Reshaping a minibinder against a RelE/StbE family toxin

The target is an addiction module toxin of the RelE/StbE family, from Pseudomonadota: MKLVWTRLASLDREEIREYIAQDNLAAALALDELMSEKAGWLADHPELGRSGRVTGMREMVAHRHYMLIYDVIGHSLRILRVLHAARQWPPF

The starting design is a 91-residue helical minibinder: MSERSRLLSALLELESAIRFPQAAGKLTEEDKEDMRETIEEVTELAEKLDEKENPELKKAASEMIEYAKKYIESGSEEAFNKFMETFKKIQ

The two are predicted to dock like this:
Amino acid sequence: MKLVWTRLASLDREEIREYIAQDNLAAALALDELMSEKAGWLADHPELGRSGRVTGMREMVAHRHYMLIYDVIGHSLRILRVLHAARQWPPF
Amino acid sequence: MSERSRLLSALLELESAIRFPQAAGKLTEEDKEDMRETIEEVTELAEKLDEKENPELKKAASEMIEYAKKYIESGSEEAFNKFMETFKKIQ
Repeated sequence: MKLVWTRLASLDREEIREYIAQDNLAAALALDELMSEKAGWLADHPELGRSGRVTGMREMVAHRHYMLIYDVIGHSLRILRVLHAARQWPPF
Repeated sequence: MSERSRLLSALLELESAIRFPQAAGKLTEEDKEDMRETIEEVTELAEKLDEKENPELKKAASEMIEYAKKYIESGSEEAFNKFMETFKKIQ
């Protein structure tokens, strides 16, 4: 399945990387690599995530505190957002 | 979700649980407990999986459990490298 990172999800990754890098650059890079790896697994195994709190969206924990929000449209798996697990979701 | 997919999901959780502390250069008690909980889950799921249909996945899970336990004990780079080597086989 084709993996697509939306602009918002890419911005989320950058923000998380910058936030963590202030304290530990190696940890920031490792988390970003783990997110990318998990997204690759989802593209090959979309069922590994779970149905999300928003209809039509699915979720996968990438790391203890971070979650990938995604959907499947046709033959594309789209990472829509990357959220901190304590953050309110959905935002409404 | 199939038993195979549940085991795969748990193995990805275990890989995350070991890889992040290794890269961060520190292994906290929280990290060790996270690994222990995930090891327990992988163990249970691997026992339920039909070996005749999934022999390579069950073997990989057993190896990953072994190396993760060694990593908890010592922080050994050798245990980490063997863990990651086995993990790559299941892709």

The site on the target is largely helical. It offers nonpolar side chains, including A27, L31, L34, W41 and L48, among the charges of E33, E37, K38 and E47. A target strand adds A62 and H63, followed by R64 in a loop.

Each candidate makes one substitution in the running best, which begins as the starting design. All structures and outcomes here are computed, and none has been confirmed by experiment.

Problem: The binder's M1, in a loop, rests against target L48. Does the M1N variant bind more tightly than the running best?

Solution: No, predicted binding is weaker. The candidate has no reliable pose, so the contacts cannot tell us why, though polar asparagine may be a poor partner for leucine.

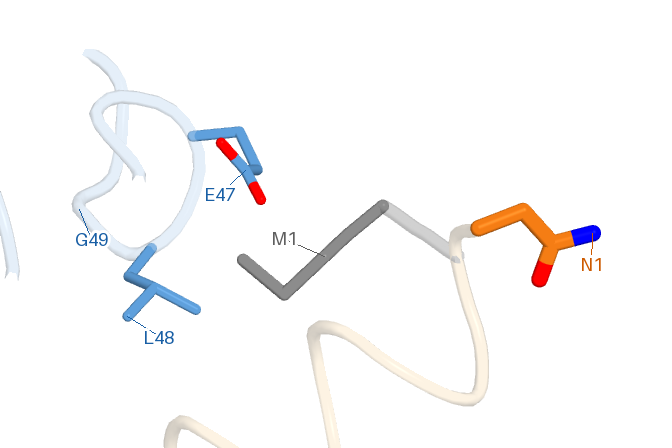
M1N laid onto the earlier design's pose near target E47, L48 and G49, with the old side chain gray, the new one orange and target residues blue. Here and below, any dashes link polar atoms that lie close in one sampled model; the text follows the consensus of the predictions, so the two can differ.

Problem: S5, in the binder's first helix, hydrogen bonds to target E47. Would you expect S5D to loosen the binder's hold?

Solution: Yes, the modelled hold loosens. The binder's placement becomes uncertain, plausibly because aspartate brings a negative charge up to a glutamate.

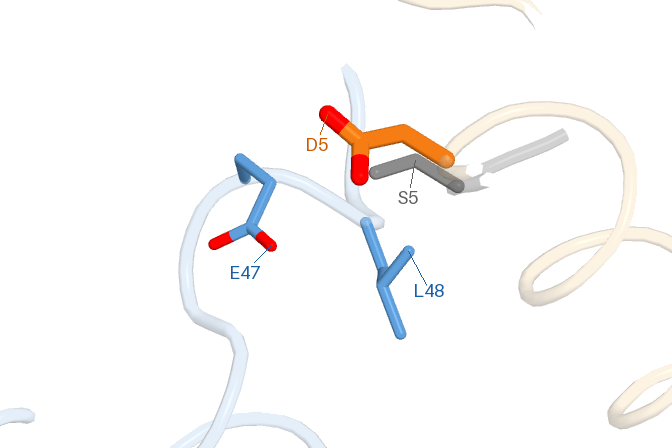
S5D beside target E47 and L48.

Problem: The binder's loop residue I90 leans on target W41. Is I90L a gain, a loss or neutral for binding?

Solution: Neutral, by prediction, so I90 stays. Leucine meets the same ring and seems an adequate nonpolar stand-in, although binder S5 loses its hydrogen bond to target E47.

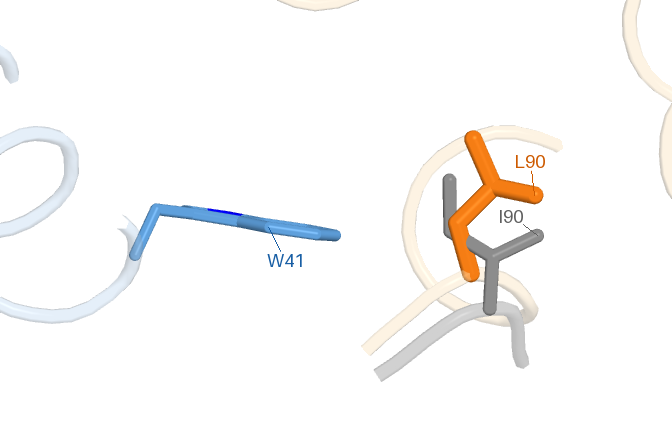
I90L beside target W41.

Problem: F20, in the binder's first helix, touches target A27, L31 and H63. Does the F20M variant hold on as well as before?

Solution: Yes, and it is predicted to hold far better. Methionine keeps those partners and adds target A30 and L34, while binder L8 picks up target H45 and L48. A flexible chain probably fits this surface better than a rigid ring. F20M is carried forward.

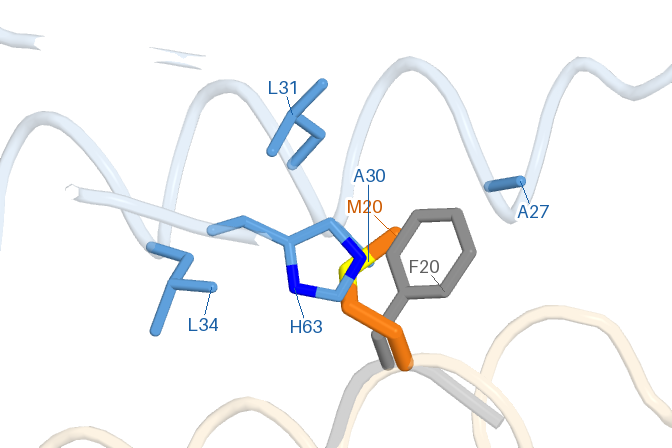
F20M among target A27, A30, L31, L34 and H63.

Problem: A17, in the binder's first helix, makes no lasting contact with the target. Could A17L weaken the interaction?

Solution: Unlikely; predicted binding stays similar, and A17 remains. Leucine only grazes target H63 and R64, and binder E30 loses its contact with R64.

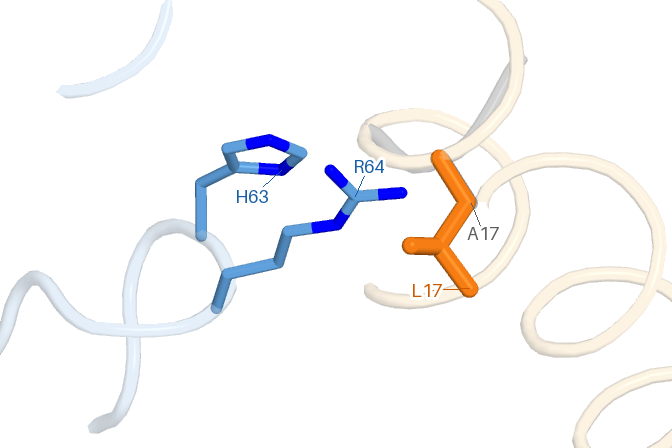
A17L near target H63 and R64.

Problem: With M20 in place, binder S5 still hydrogen bonds to target E47. How does S5D stack up against this running best?

Solution: Behind it in predicted binding. Aspartate touches target L48 but sits close to E47, which supports the idea of charge repulsion.

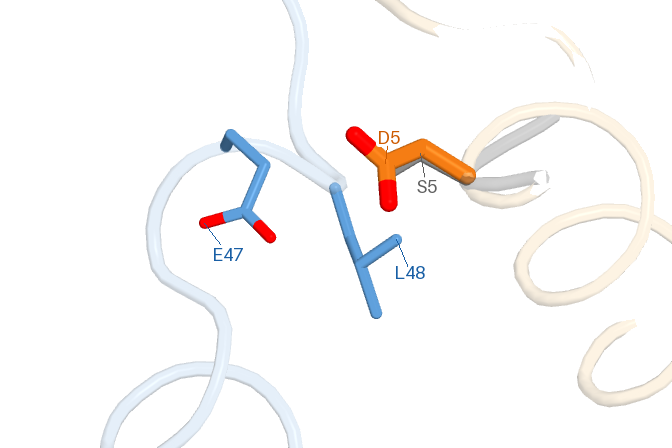
S5D with target E47 and L48.

Problem: D34, in the binder's second helix, forms a salt bridge with target R64. Does the D34M variant bind more tightly?

Solution: No, computed binding is far weaker. No dependable pose emerges, and the likely cause is that methionine has no charge to offer the arginine.

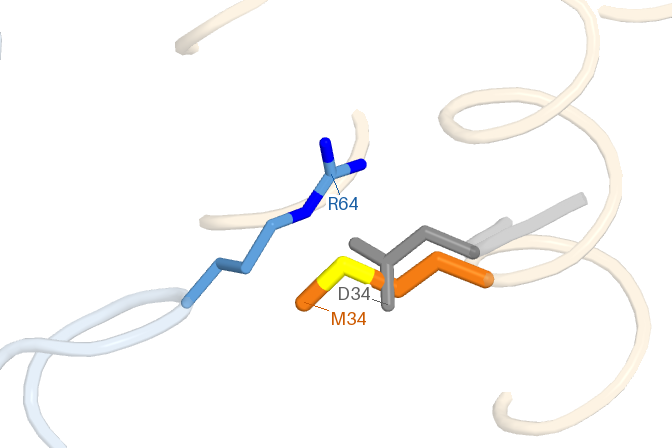
D34M beside target R64.

Problem: E30, also in the binder's second helix, lies against target R64 and pairs with its charge. Would you expect E30W to loosen the hold?

Solution: Yes, the predicted hold loosens greatly. With the pose uncertain, either the lost charge or tryptophan's bulk could be responsible.

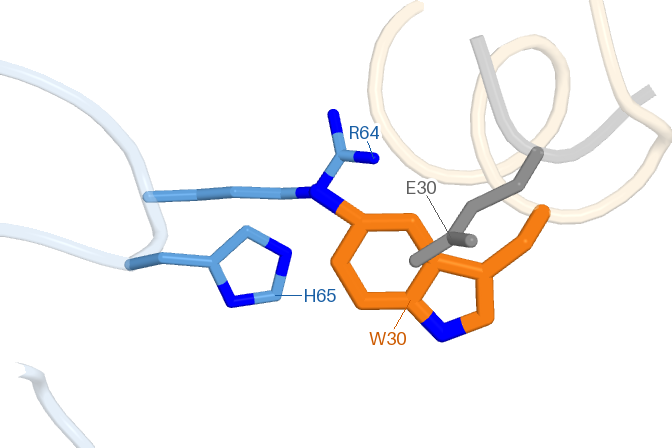
E30W near target R64 and H65.

Problem: D34N replaces the binder aspartate that pairs with target R64 with an amide of similar shape. Gain, loss or neutral?

Solution: A large predicted loss, with no settled pose. Because the size hardly changes, the missing negative charge is the likeliest explanation.

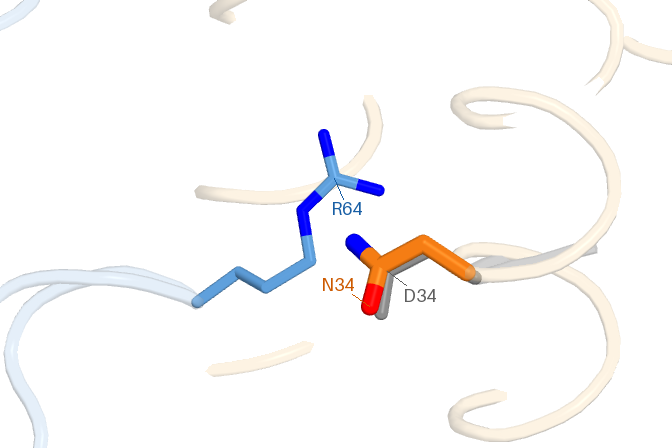
D34N beside target R64.

Problem: T38, in the binder's second helix, has no consistent target partner. Does the T38A variant hold on as well as before?

Solution: Yes, about as well in the model, and T38 stays. Binder L8 loses contact with target W41 and H45, and binder L12 with target K38. The contacts do not explain why this costs so little.

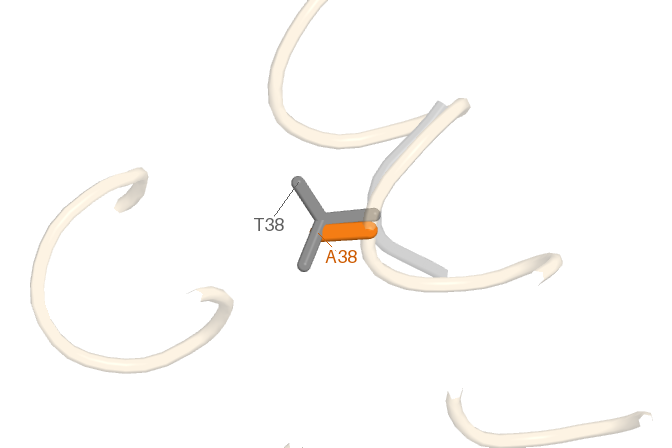
T38A, with no target residue close enough to draw.

Problem: E13, in the binder's first helix, only brushes target K38. Could E13L weaken the interaction?

Solution: Unlikely; it is predicted to strengthen it. Leucine settles against target H63. Binder E15 gains a salt bridge to target K38, and binder S16 a hydrogen bond to the backbone of target A62, while binder S5 lets go of target E47. The nonpolar contact may help seat the helix. E13L joins F20M in the running best.

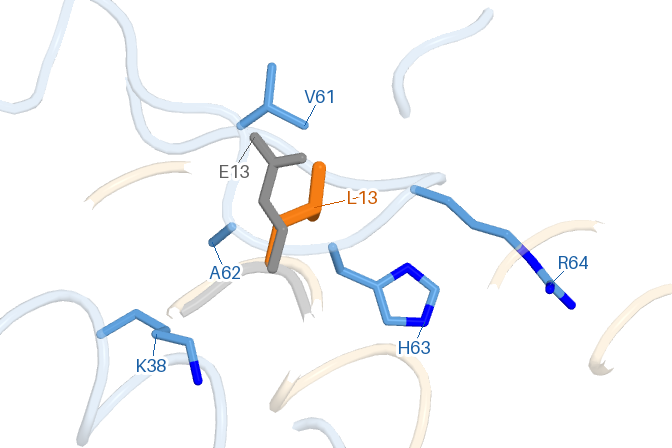
E13L among target K38, V61, A62, H63 and R64.

Problem: Binder D34 now lies against target R64 as well as forming the salt bridge. How does D34Q compare with the running best?

Solution: Far behind it in computed binding. Glutamine still touches the arginine but makes no salt bridge, suggesting again that this position needs its charge.

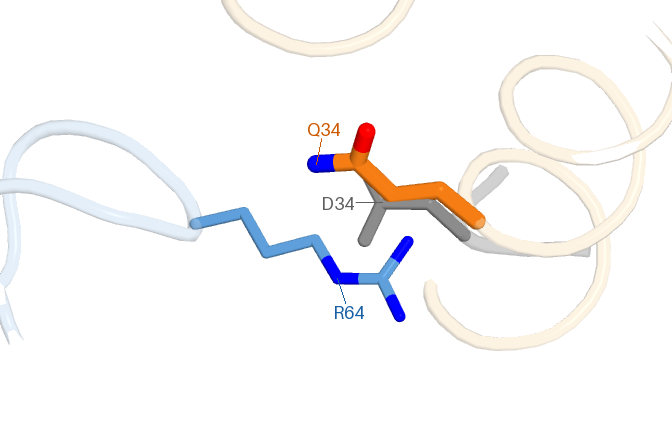
D34Q beside target R64.

Problem: F87, in the binder's fourth helix, sits against target W41. Does the F87W variant bind more tightly?

Solution: No, predicted binding is much weaker. The new ring still meets W41, and binder L12 gains a backbone hydrogen bond to target K38, but binder I90 loses touch with W41. The larger ring may crowd this corner.

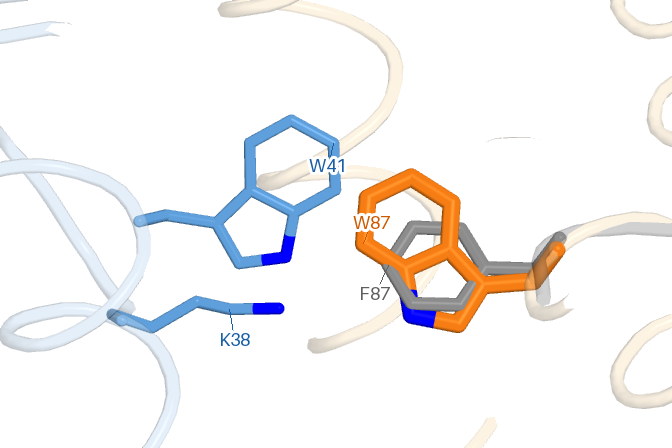
F87W near target K38 and W41.

Problem: R6, in the binder's first helix, has no stable contact with the target. Would you expect R6K to loosen the hold?

Solution: No, the modelled hold is essentially unchanged, and R6 stays. Lysine keeps the charge and likewise finds no partner, which probably explains the indifference.

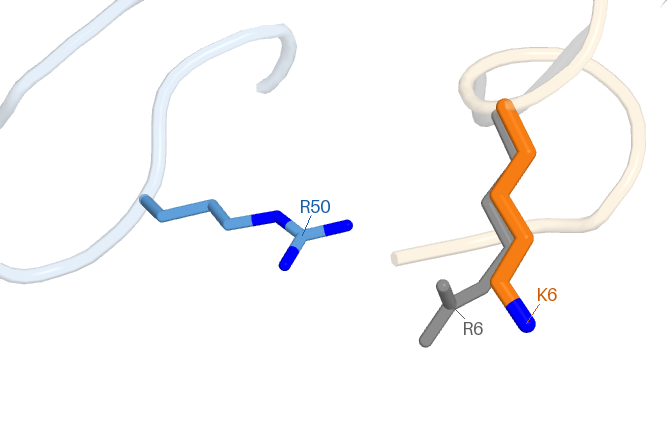
R6K near target R50.

Problem: S16, in the binder's first helix, touches target L34 and hydrogen bonds to target K38 and the A62 backbone. Is S16D a gain, a loss or neutral?

Solution: A large loss in predicted binding, with no trustworthy pose. Aspartate cannot donate a hydrogen bond as serine's hydroxyl does, and its size and charge may fit poorly here.

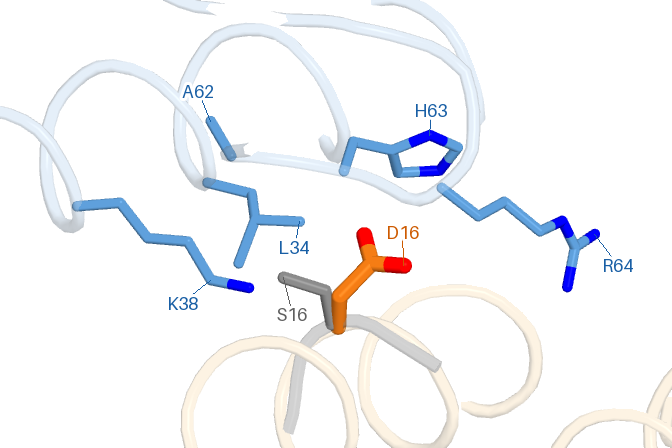
S16D among target L34, K38, A62, H63 and R64.

Problem: L8, in the binder's first helix, nestles against target W41, H45 and L48. Does the L8F variant hold on as well as before?

Solution: No, it is predicted to hold less well. Phenylalanine keeps the same partners, but binder I90 comes off target W41. As with F87W, extra bulk may disturb the neighboring fit.

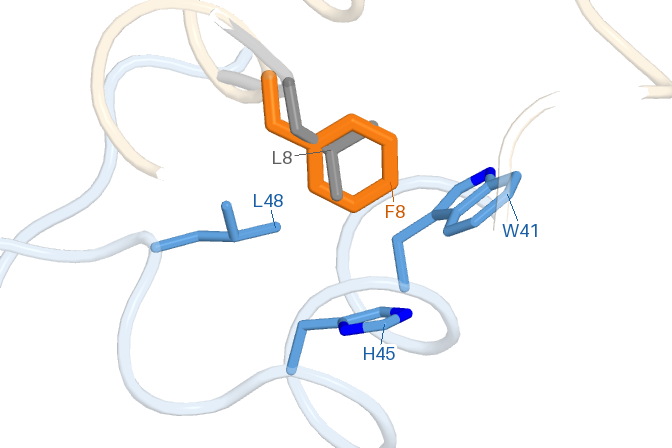
L8F among target W41, H45 and L48.

Problem: R19, in the binder's first helix, forms salt bridges with target E33 and E37 and touches L34. Could R19T weaken the interaction?

Solution: Unlikely; computed binding stays similar, and R19 is kept. Threonine gives up the salt bridges but still meets target L34, which binder S16 no longer touches. Binder L12 gains a backbone hydrogen bond to target K38, and binder F87 reaches target E37. These may compensate, or the bridges may contribute little.

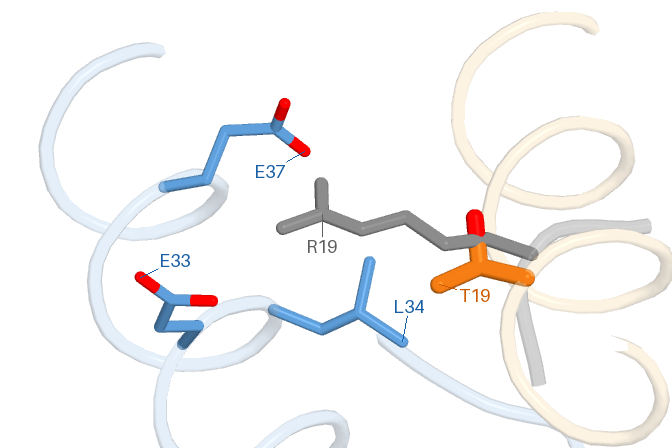
R19T near target E33, L34 and E37.

Problem: E15, in the binder's first helix, pairs with target K38 but lies near the like charge of target E37. How does E15K stack up against the running best?

Solution: Far behind it in predicted binding, and the pose becomes unreliable. Trading attraction to K38 for repulsion probably outweighs any benefit near E37.

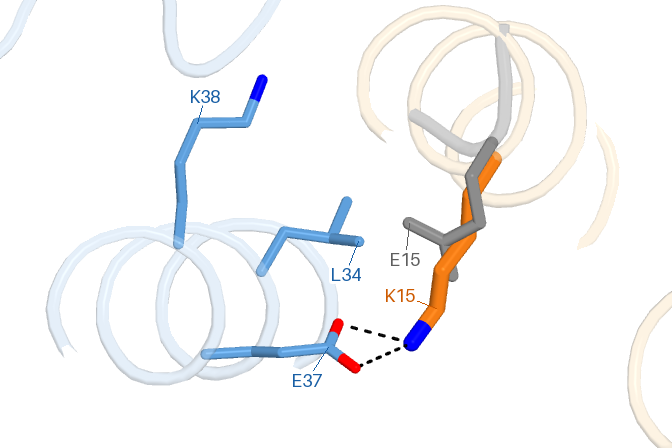
E15K near target L34, E37 and K38.

Problem: L12, in the binder's first helix, presses against target K38 and W41. Does the L12K variant bind more tightly?

Solution: No, modelled binding is far weaker, with no clear placement on the target. Lysine likely spoils a nonpolar contact while putting a positive charge beside K38.

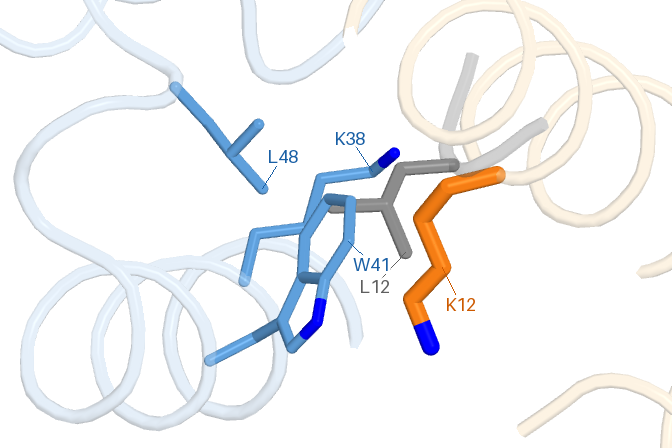
L12K near target K38, W41 and L48.

The best design overall carries F20M and E13L. Its interface is modelled with confidence, and it is predicted to bind far better than the starting design.

Its sequence is: MSERSRLLSALLLLESAIRMPQAAGKLTEEDKEDMRETIEEVTELAEKLDEKENPELKKAASEMIEYAKKYIESGSEEAFNKFMETFKKIQ

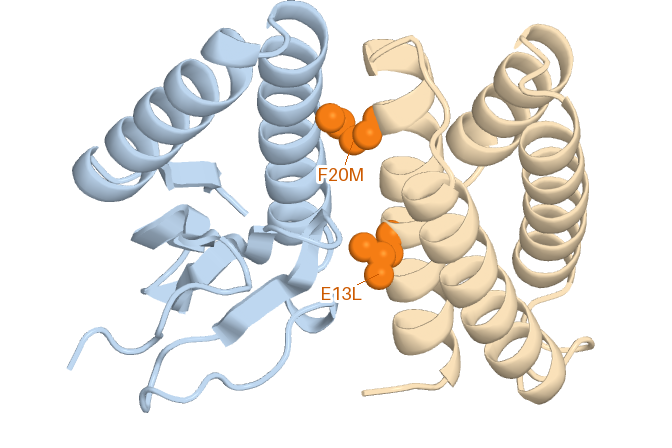
The final complex, with the target pale blue, the binder pale orange and the side chains changed by E13L and F20M as orange spheres.

For this target, the predictions favor a first helix lined with nonpolar side chains of moderate size. Binder M20 covers target A27, A30, L31, L34 and H63, and binder L13 also meets H63. Binder L8, L12, F87 and I90 gather around target W41, where leucine can stand in at position 90, but larger rings at 8 or 87 and lysine at 12 are best avoided.

Among polar contacts, the predictions favor negative charge at binder position 34 facing target R64, with binder E30 kept alongside, and at position 15 facing target K38. They prefer a small hydroxyl to aspartate at binder position 16, disfavor aspartate at position 5 beside target E47, and prefer methionine to asparagine at position 1. Binder positions 6, 17, 19 and 38 tolerate the substitutions tried, even at the cost of R19's salt bridges.